Mutating a minibinder against a Corynebacterium NIPSNAP protein

The target was a NIPSNAP family protein from Corynebacterium, possibly a single domain of it. Its binding site consisted mostly of strands, bordered by loops and a few helical residues.

Target sequence: MDPDQIAAFEQFARAWMRHVDEHGGTHHGYYLPAEGVSDRAESLFSFPSLAAYEQYRTLFGTHSDFIAADRIRDESECVLRYERTFMRPLLPQGH

Starting binder, 63 residues: GVRLPIPDPEKFRRLVKEHGGGLPLEVMTYPFSDRIYRLVNKRLEEDKDGNIYVVLDYIDLSN

A model of the two together, with the target as the first chain:
Amino acid sequence: MDPDQIAAFEQFARAWMRHVDEHGGTHHGYYLPAEGVSDRAESLFSFPSLAAYEQYRTLFGTHSDFIAADRIRDESECVLRYERTFMRPLLPQGH
Amino acid sequence: GVRLPIPDPEKFRRLVKEHGGGLPLEVMTYPFSDRIYRLVNKRLEEDKDGNIYVVLDYIDLSN
Repeated sequence: MDPDQIAAFEQFARAWMRHVDEHGGTHHGYYLPAEGVSDRAESLFSFPSLAAYEQYRTLFGTHSDFIAADRIRDESECVLRYERTFMRPLLPQGH
Repeated sequence: GVRLPIPDPEKFRRLVKEHGGGLPLEVMTYPFSDRIYRLVNKRLEEDKDGNIYVVLDYIDLSN
């Protein structure tokens, strides 16, 4: 990914982090491509409840803040699509 | 697999504990290529130093 696409992705990521925080989520990290799987970026967010998560999901593609953030990345053409994976963490074994 | 370190593991543990281990976690993935992957496993791992990772195991389905 060239430097201009990286910069645009970072701008998008910072906007998205702000908007998730404003809608009850918590940002844990954005991850640029790493060795081994170098053709994708990842982001991690958590929510205080399933209800909060479900409300957050209704904003995708409809709320102007999230649409504007996605537009930054889409205009840079640095990514081809969005993929979302939901999980409920099991606590790591704490010793 | 893809390993994503949690930047602040103590904050993350506190959040998980405060929500009874039911903290919803979303991973968003932004492909930069047209390669197709299938997610076949997702989990949390903790190392001996207390670092926490979200681990995503993919298989490559690309032509």

The binder's second strand, L25 to P31, lay between two target strands, making backbone hydrogen bonds with A41, S43 and F45 on one side and L80, E83, T85 and M87 on the other. The binder's helix faced target H28, P48, P89 and L91. All structures and outcomes here came from computation, and no affinity was measured. Each round was built on and compared with the current lead, meaning the best design up to that point.

Round 1 tested F32M, which can be thought of as a predicted upgrade to binding. In the loop after the binder's second strand, methionine kept the backbone bond to target D39 and the contacts with M1, F9 and R40, but gave up P33, A41 and V79. A flexible hydrophobic chain may have suited this spot better than a rigid ring, although contacts also shifted elsewhere. The mutant became the current lead.

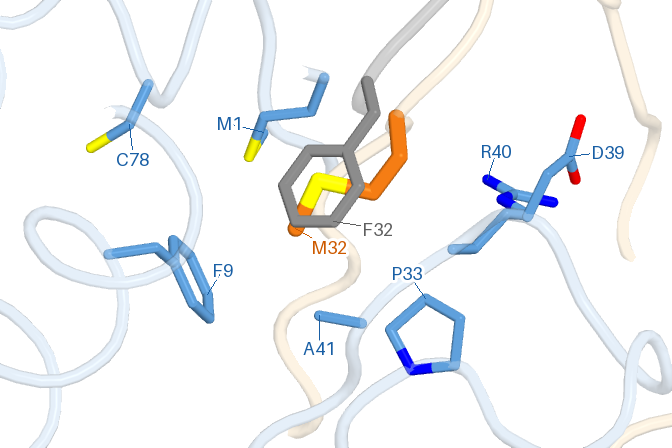
F32M with the old side chain in gray, the new one in orange, and target residues including M1, F9, D39 and R40 in blue. Each close-up shows one of several predicted models, with close polar atoms joined by dashes; some don't hold up in repeat predictions, and the text doesn't count them.

Round 2 put a flag on V27K: a possible large loss of predicted affinity. Like valine, lysine at this second-strand position touched target L44, T85 and M87, and it added a salt bridge to E42. The cost of placing a charge among largely nonpolar neighbors probably outweighed that bridge, and valine's branched shape also favors strands. V27 was retained.

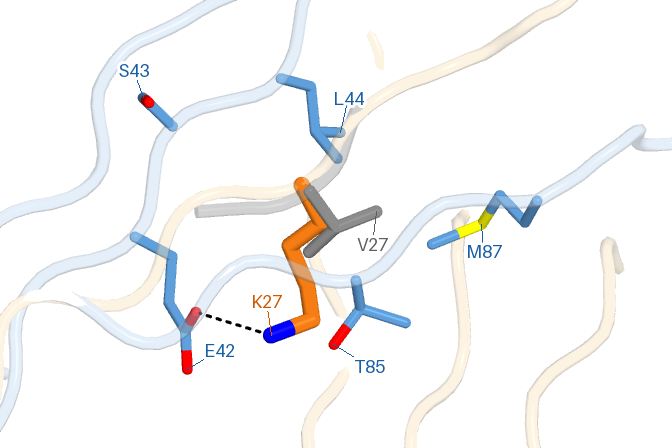
V27K beside target E42, L44, T85 and M87.

Round 3 tried L4I/E26D. If both were made, binding was predicted to be far poorer. Binder L4, in the first strand, had rested against target Y31, E42 and L44, while binder E26, in the second, had hydrogen-bonded to target Y53 and formed a salt bridge with R84. The mutant could not be placed reliably on the target, so its contacts offered no explanation, and this round could not separate the two mutations. Neither was kept.

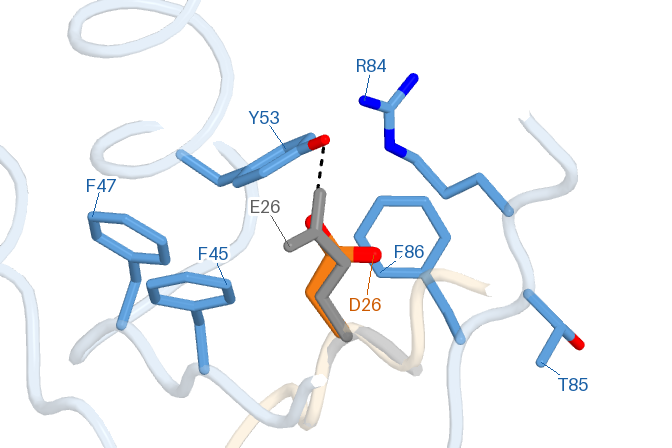
The E26D position with target F45, Y53, R84 and F86.

In round 4, the model suggested that F12L left the binder no better or worse at binding. This helix position had touched target H28, P89 and L91, whereas leucine reached only H28. A smaller hydrophobic side chain seemed adequate, perhaps helped by new contacts such as binder K11 against target T26. The current lead was unchanged.

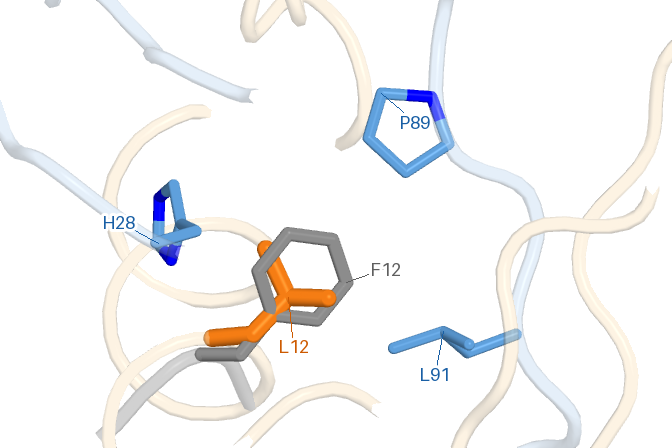
F12L near target H28, P89 and L91.

With P31N in round 5, the binder's predicted hold on the target tightened. Proline at the end of the second strand had only leaned against target R81 in the current lead. Asparagine kept that contact and made backbone hydrogen bonds with target L80 and R81. Proline lacks a backbone NH and restricts the chain's shape, so replacing it plausibly let the strands pair further. P31N was carried forward with F32M.

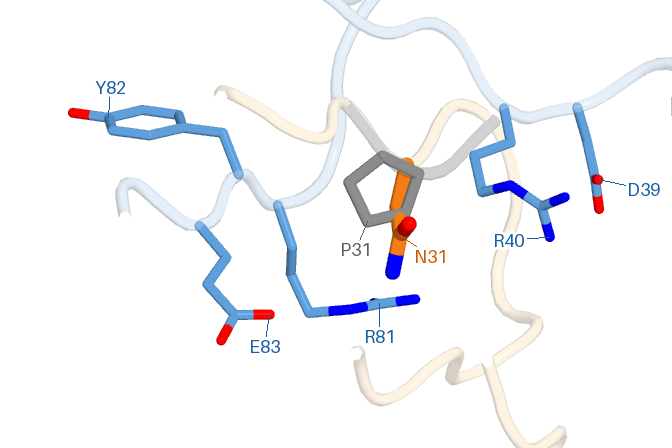
P31N among target D39, R40, R81, Y82 and E83.

Round 6 tested F12N, best thought of as a large downgrade to predicted binding. The phenylalanine on the binder's helix had lain against target H28 and P89, but asparagine found no lasting contact, and nearby binder R13 and V16 lost target L91 and P89, respectively. Since leucine had been tolerated, the position appeared to need hydrophobic bulk more than a ring. F12 stayed.

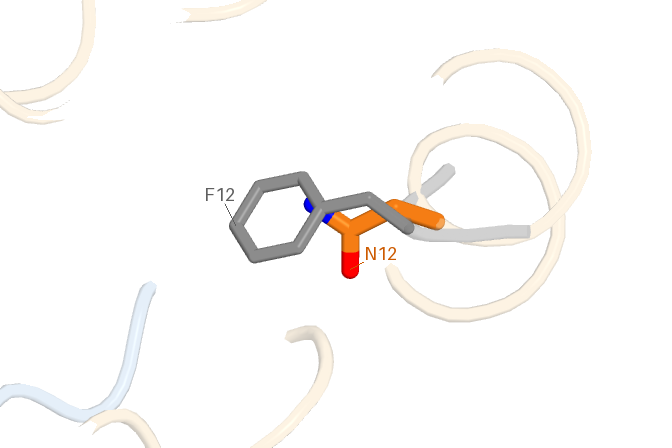
F12N with the old binder overlaid on the new pose, and no target residue near enough to draw.

Round 7 raised a flag on E26M: a possible loss of computed affinity. Methionine preserved the second strand's backbone bond to target F45 and sat against F45, Y53 and F86, but the salt bridge to R84 disappeared. Binder P24 also lost its backbone bond to target F47. Nonpolar contact with the aromatic rings apparently did not replace the charge pairing, and the mutation was dropped.

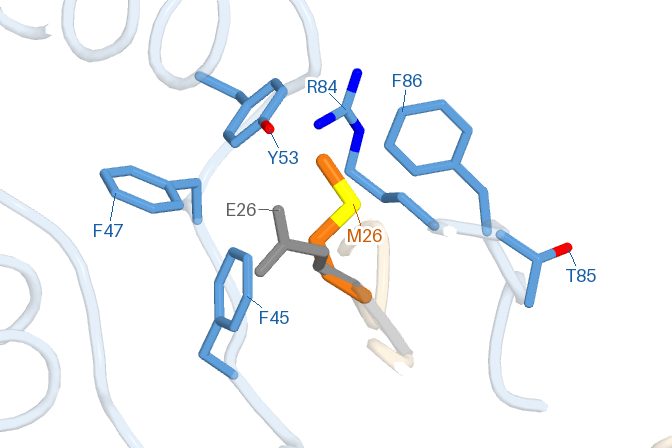
E26M with target F45, Y53, R84 and F86.

Round 8 tried L25M/Y30W. If these were made together, binding was expected to be comparable. Both lay in the binder's second strand. Methionine traded target S46 for H28 and L44 while holding on to M87. Tryptophan kept the tyrosine's contacts with target F9, F12 and V79 and added Y82, but lost the hydrogen bond to the target's own Y30. The mutations may each have been neutral or may have offset one another, and neither was adopted.

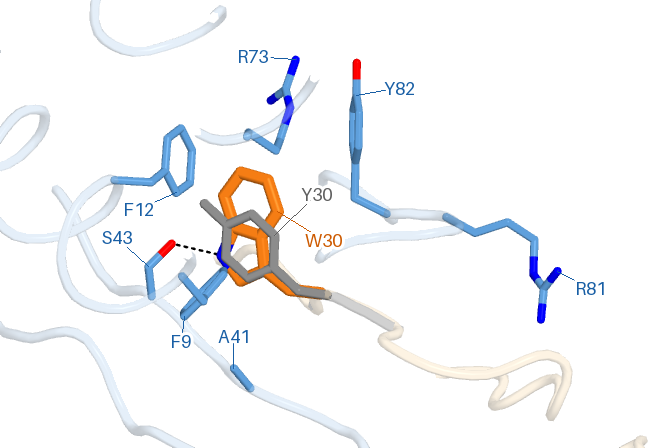
Y30W among target F9, F12, A41, S43 and Y82.

In the round 9 model, P7Q/Y30Q appeared to leave the binder better at binding. In the loop after the first strand, proline had simply touched target H28, whereas glutamine made a backbone hydrogen bond to it and also reached G29. At binder position 30, glutamine gave up target F12 and the hydrogen bond to S43, but kept the one to target Y30 and lay against F9, V79 and Y82. Removing a proline may again have helped backbone pairing, though neither mutation was tested alone. Both joined the current lead.

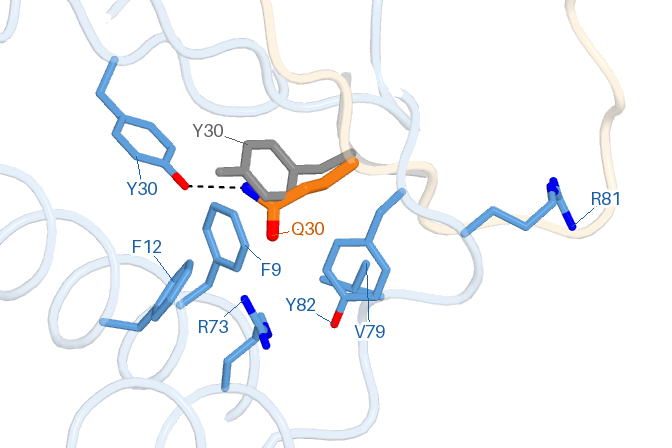
Binder Y30Q with target F9, F12, Y30, V79 and Y82.

With D34K in round 10, the modelled hold on the target was essentially unchanged. In the loop after the second strand, aspartate and lysine alike only grazed target L80 and R81, which probably explained why reversing the charge mattered so little. D34 remained.

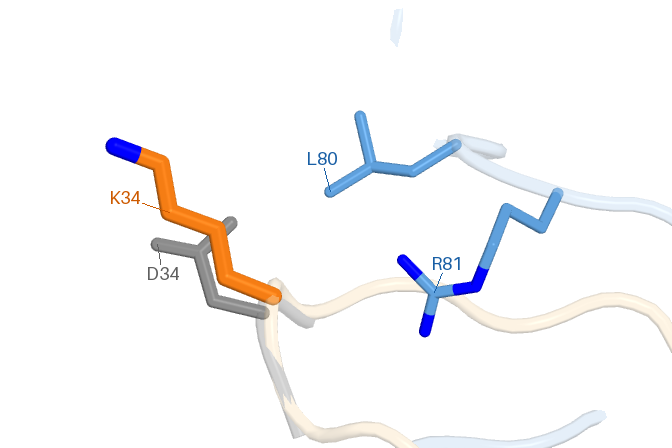
D34K near target L80 and R81.

Round 11 tested R13K/N31D, which read as a downgrade to predicted binding. On the binder's helix, lysine touched target L91 as arginine had. At the end of the second strand, aspartate kept asparagine's backbone bonds and gained salt bridges to target R40 and R81, but sat close to the negatively charged E83. Repulsion, or the cost of stripping water from the charge, may have outweighed the bridges, although R13K could also have contributed. The pair was set aside.

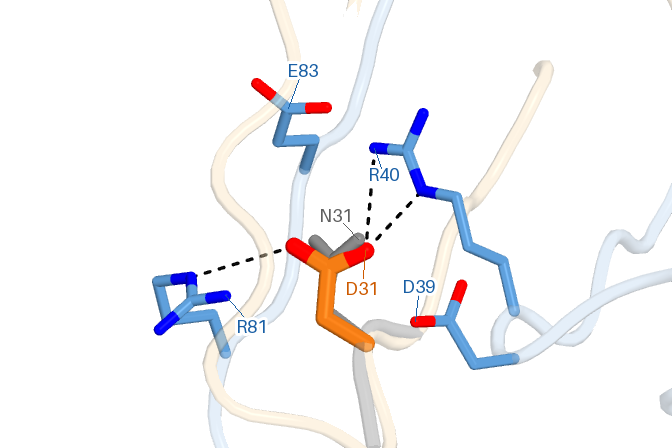
N31D among target D39, R40, R81 and E83.

The flag on G22W in round 12 was a possible no-op for predicted affinity. Glycine, in the loop before the second strand, had only brushed target P48 and R88. Tryptophan settled against R88, while binder I52 lost target L91. The added contact brought no clear net benefit, and G22 stayed.

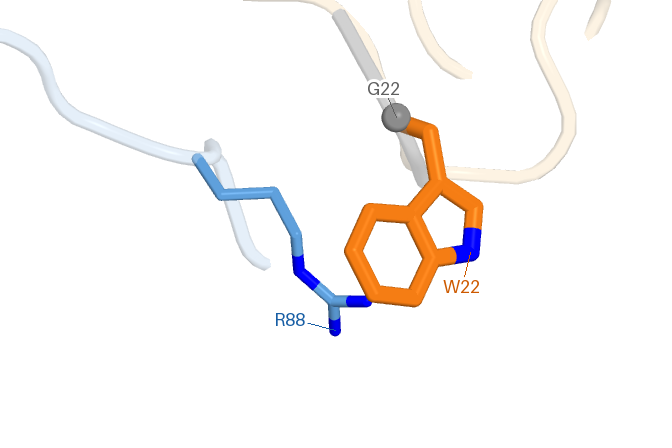
G22W beside target R88.

Round 13 tried L44F in the binder's third strand. If this change was made, computed binding was likely to be comparable. Both side chains lay against target M87 and P89, suggesting that this nonpolar patch accepted a ring without rewarding it. The current lead kept its leucine.

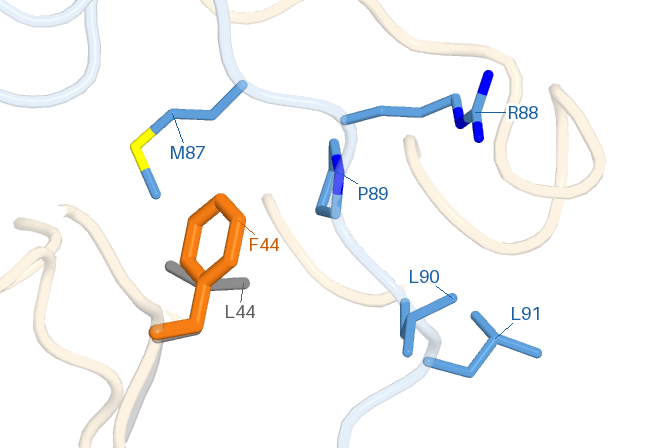
Binder L44F with target M87, R88, P89 and L91.

In round 14, the model indicated that S33N left the binder worse at binding. In the loop after the second strand, serine had hydrogen-bonded to target D39 and made a backbone hydrogen bond to R81. Asparagine still touched D39 but made neither bond. The short hydroxyl side chain probably matched the spacing here better than a longer amide, and S33 was retained.

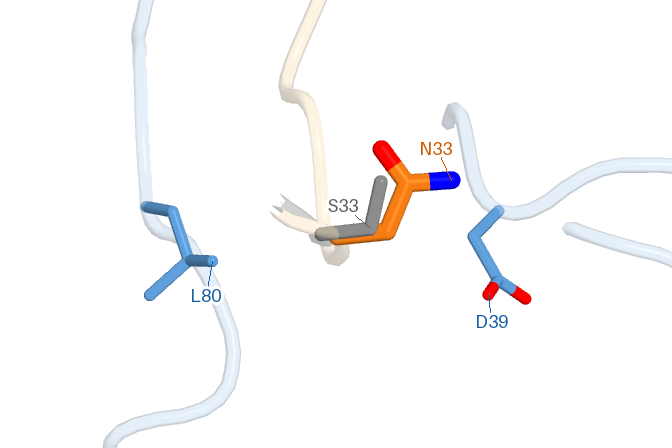
S33N near target D39 and L80.

With E26D alone in round 15, the predicted hold loosened sharply. Aspartate kept the backbone bond to target F45 and the salt bridge to R84, but lost the hydrogen bond to Y53. Neighboring binder P24 and L25 lost target F86 and L44, respectively. Charge alone seemed insufficient: a chain one carbon shorter may have reached R84 only by disturbing the strand. This mutation could therefore have accounted for round 3, though the effect of L4I remained unknown. E26 stayed.

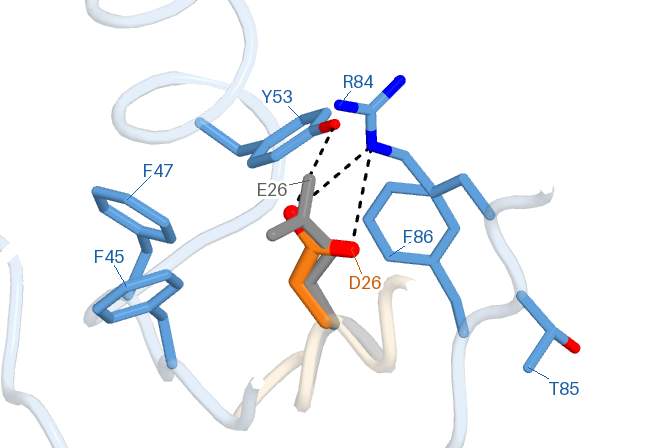
E26D beside target F45, Y53, R84 and F86.

Round 16 tested M32N, which amounted to a large downgrade in expected binding. Methionine in this binder loop had touched target M1, F9, P33, D39, C78 and V79. Asparagine kept the backbone bond to D39 but otherwise met only M1 and C78. A short polar side chain seemed unable to fill this mostly hydrophobic pocket, and M32 was kept.

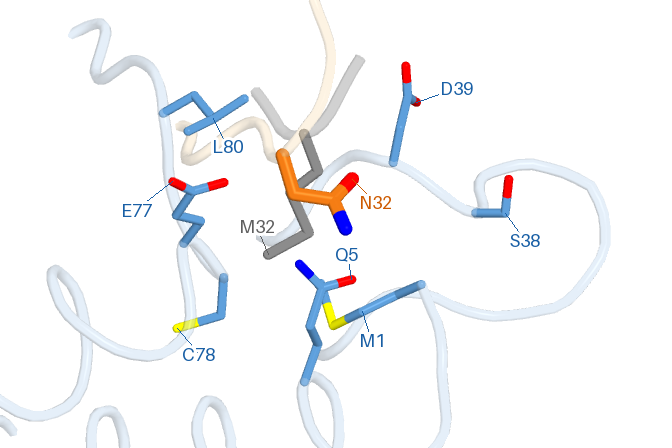
M32N with target M1, Q5, D39 and C78.

Round 17 put a flag on F12W/L44F: possibly no change in predicted affinity. Tryptophan on the binder's helix touched target H28 and P89 just as phenylalanine had, and the new third-strand phenylalanine added target R88 to M87 and P89. This agreed with the earlier tolerance for hydrophobic swaps at both positions. Neither mutation was adopted.

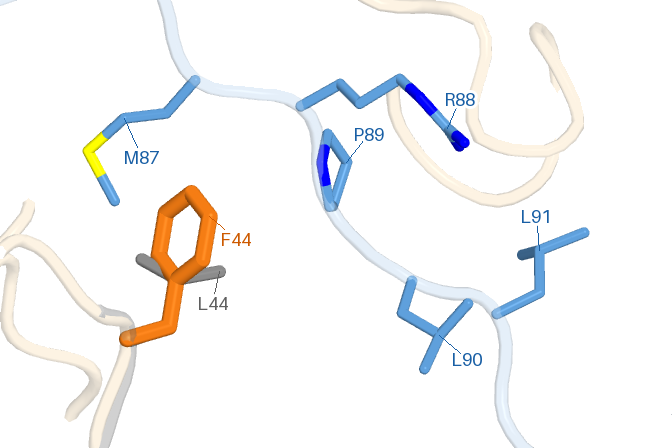
The binder's L44F mutation beside target M87, R88 and P89.

Round 18 tried G22P/R43Y. If both were made, binding was predicted to be poorer. Proline in the loop before the second strand made closer contact with target R88 than glycine had, but binder G21 lost its backbone hydrogen bond to that residue. In the third strand, tyrosine scarcely reached target M87, as was true of arginine. The G21 bond had also vanished in neutral rounds, so the contacts did not explain the result or single out either mutation. Both were dropped.

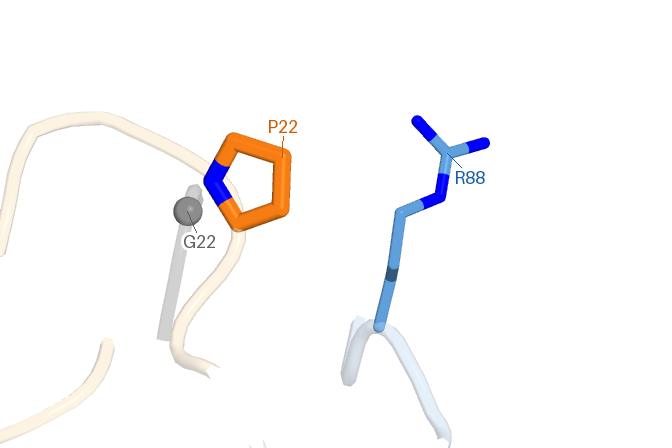
G22P beside target R88.

The best design overall was the round 9 lead, carrying P7Q/Y30Q/P31N/F32M. It was predicted to bind far better than the starting binder, and its interface was modelled with confidence.

Final binder sequence: GVRLPIQDPEKFRRLVKEHGGGLPLEVMTQNMSDRIYRLVNKRLEEDKDGNIYVVLDYIDLSN

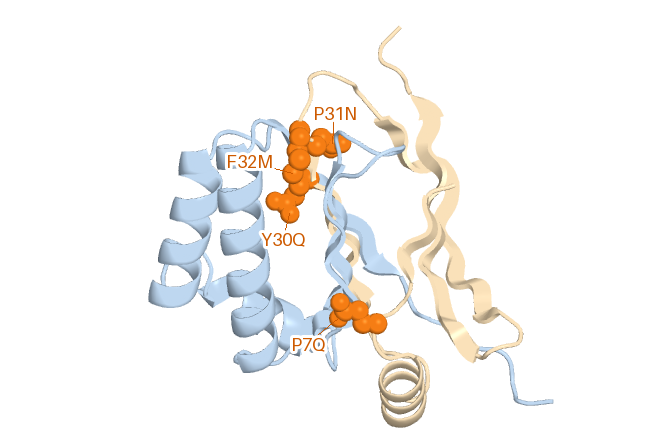
The whole final complex, with the target in pale blue, the binder in pale orange, and side chains that differ from the start as orange spheres.

The predictions favored a binder whose strand from position 25 to 31 paired its backbone with the target on both sides. Along it, they preferred glutamate at 26, apparently for both its length and its charge near target Y53 and R84, and nonpolar valine at 27. They favored neutral asparagine over proline at 31, and glutamines at 7 and 30 as a pair. In the loop after the strand, they favored a flexible hydrophobic residue at 32, facing target M1 and F9, and a small hydrogen-bonding serine at 33, facing target D39. Binder position 12 called for hydrophobic bulk against target H28, and binder position 44 accepted leucine or phenylalanine over target M87 and P89.

The predictions argued against asparagine at binder positions 12, 32 and 33, lysine at 27, and shortening or neutralizing the acid at 26. They also disfavored the pairs R13K/N31D and G22P/R43Y. Neither extra salt bridges nor larger aromatic side chains were enough to improve predicted binding in the designs tried.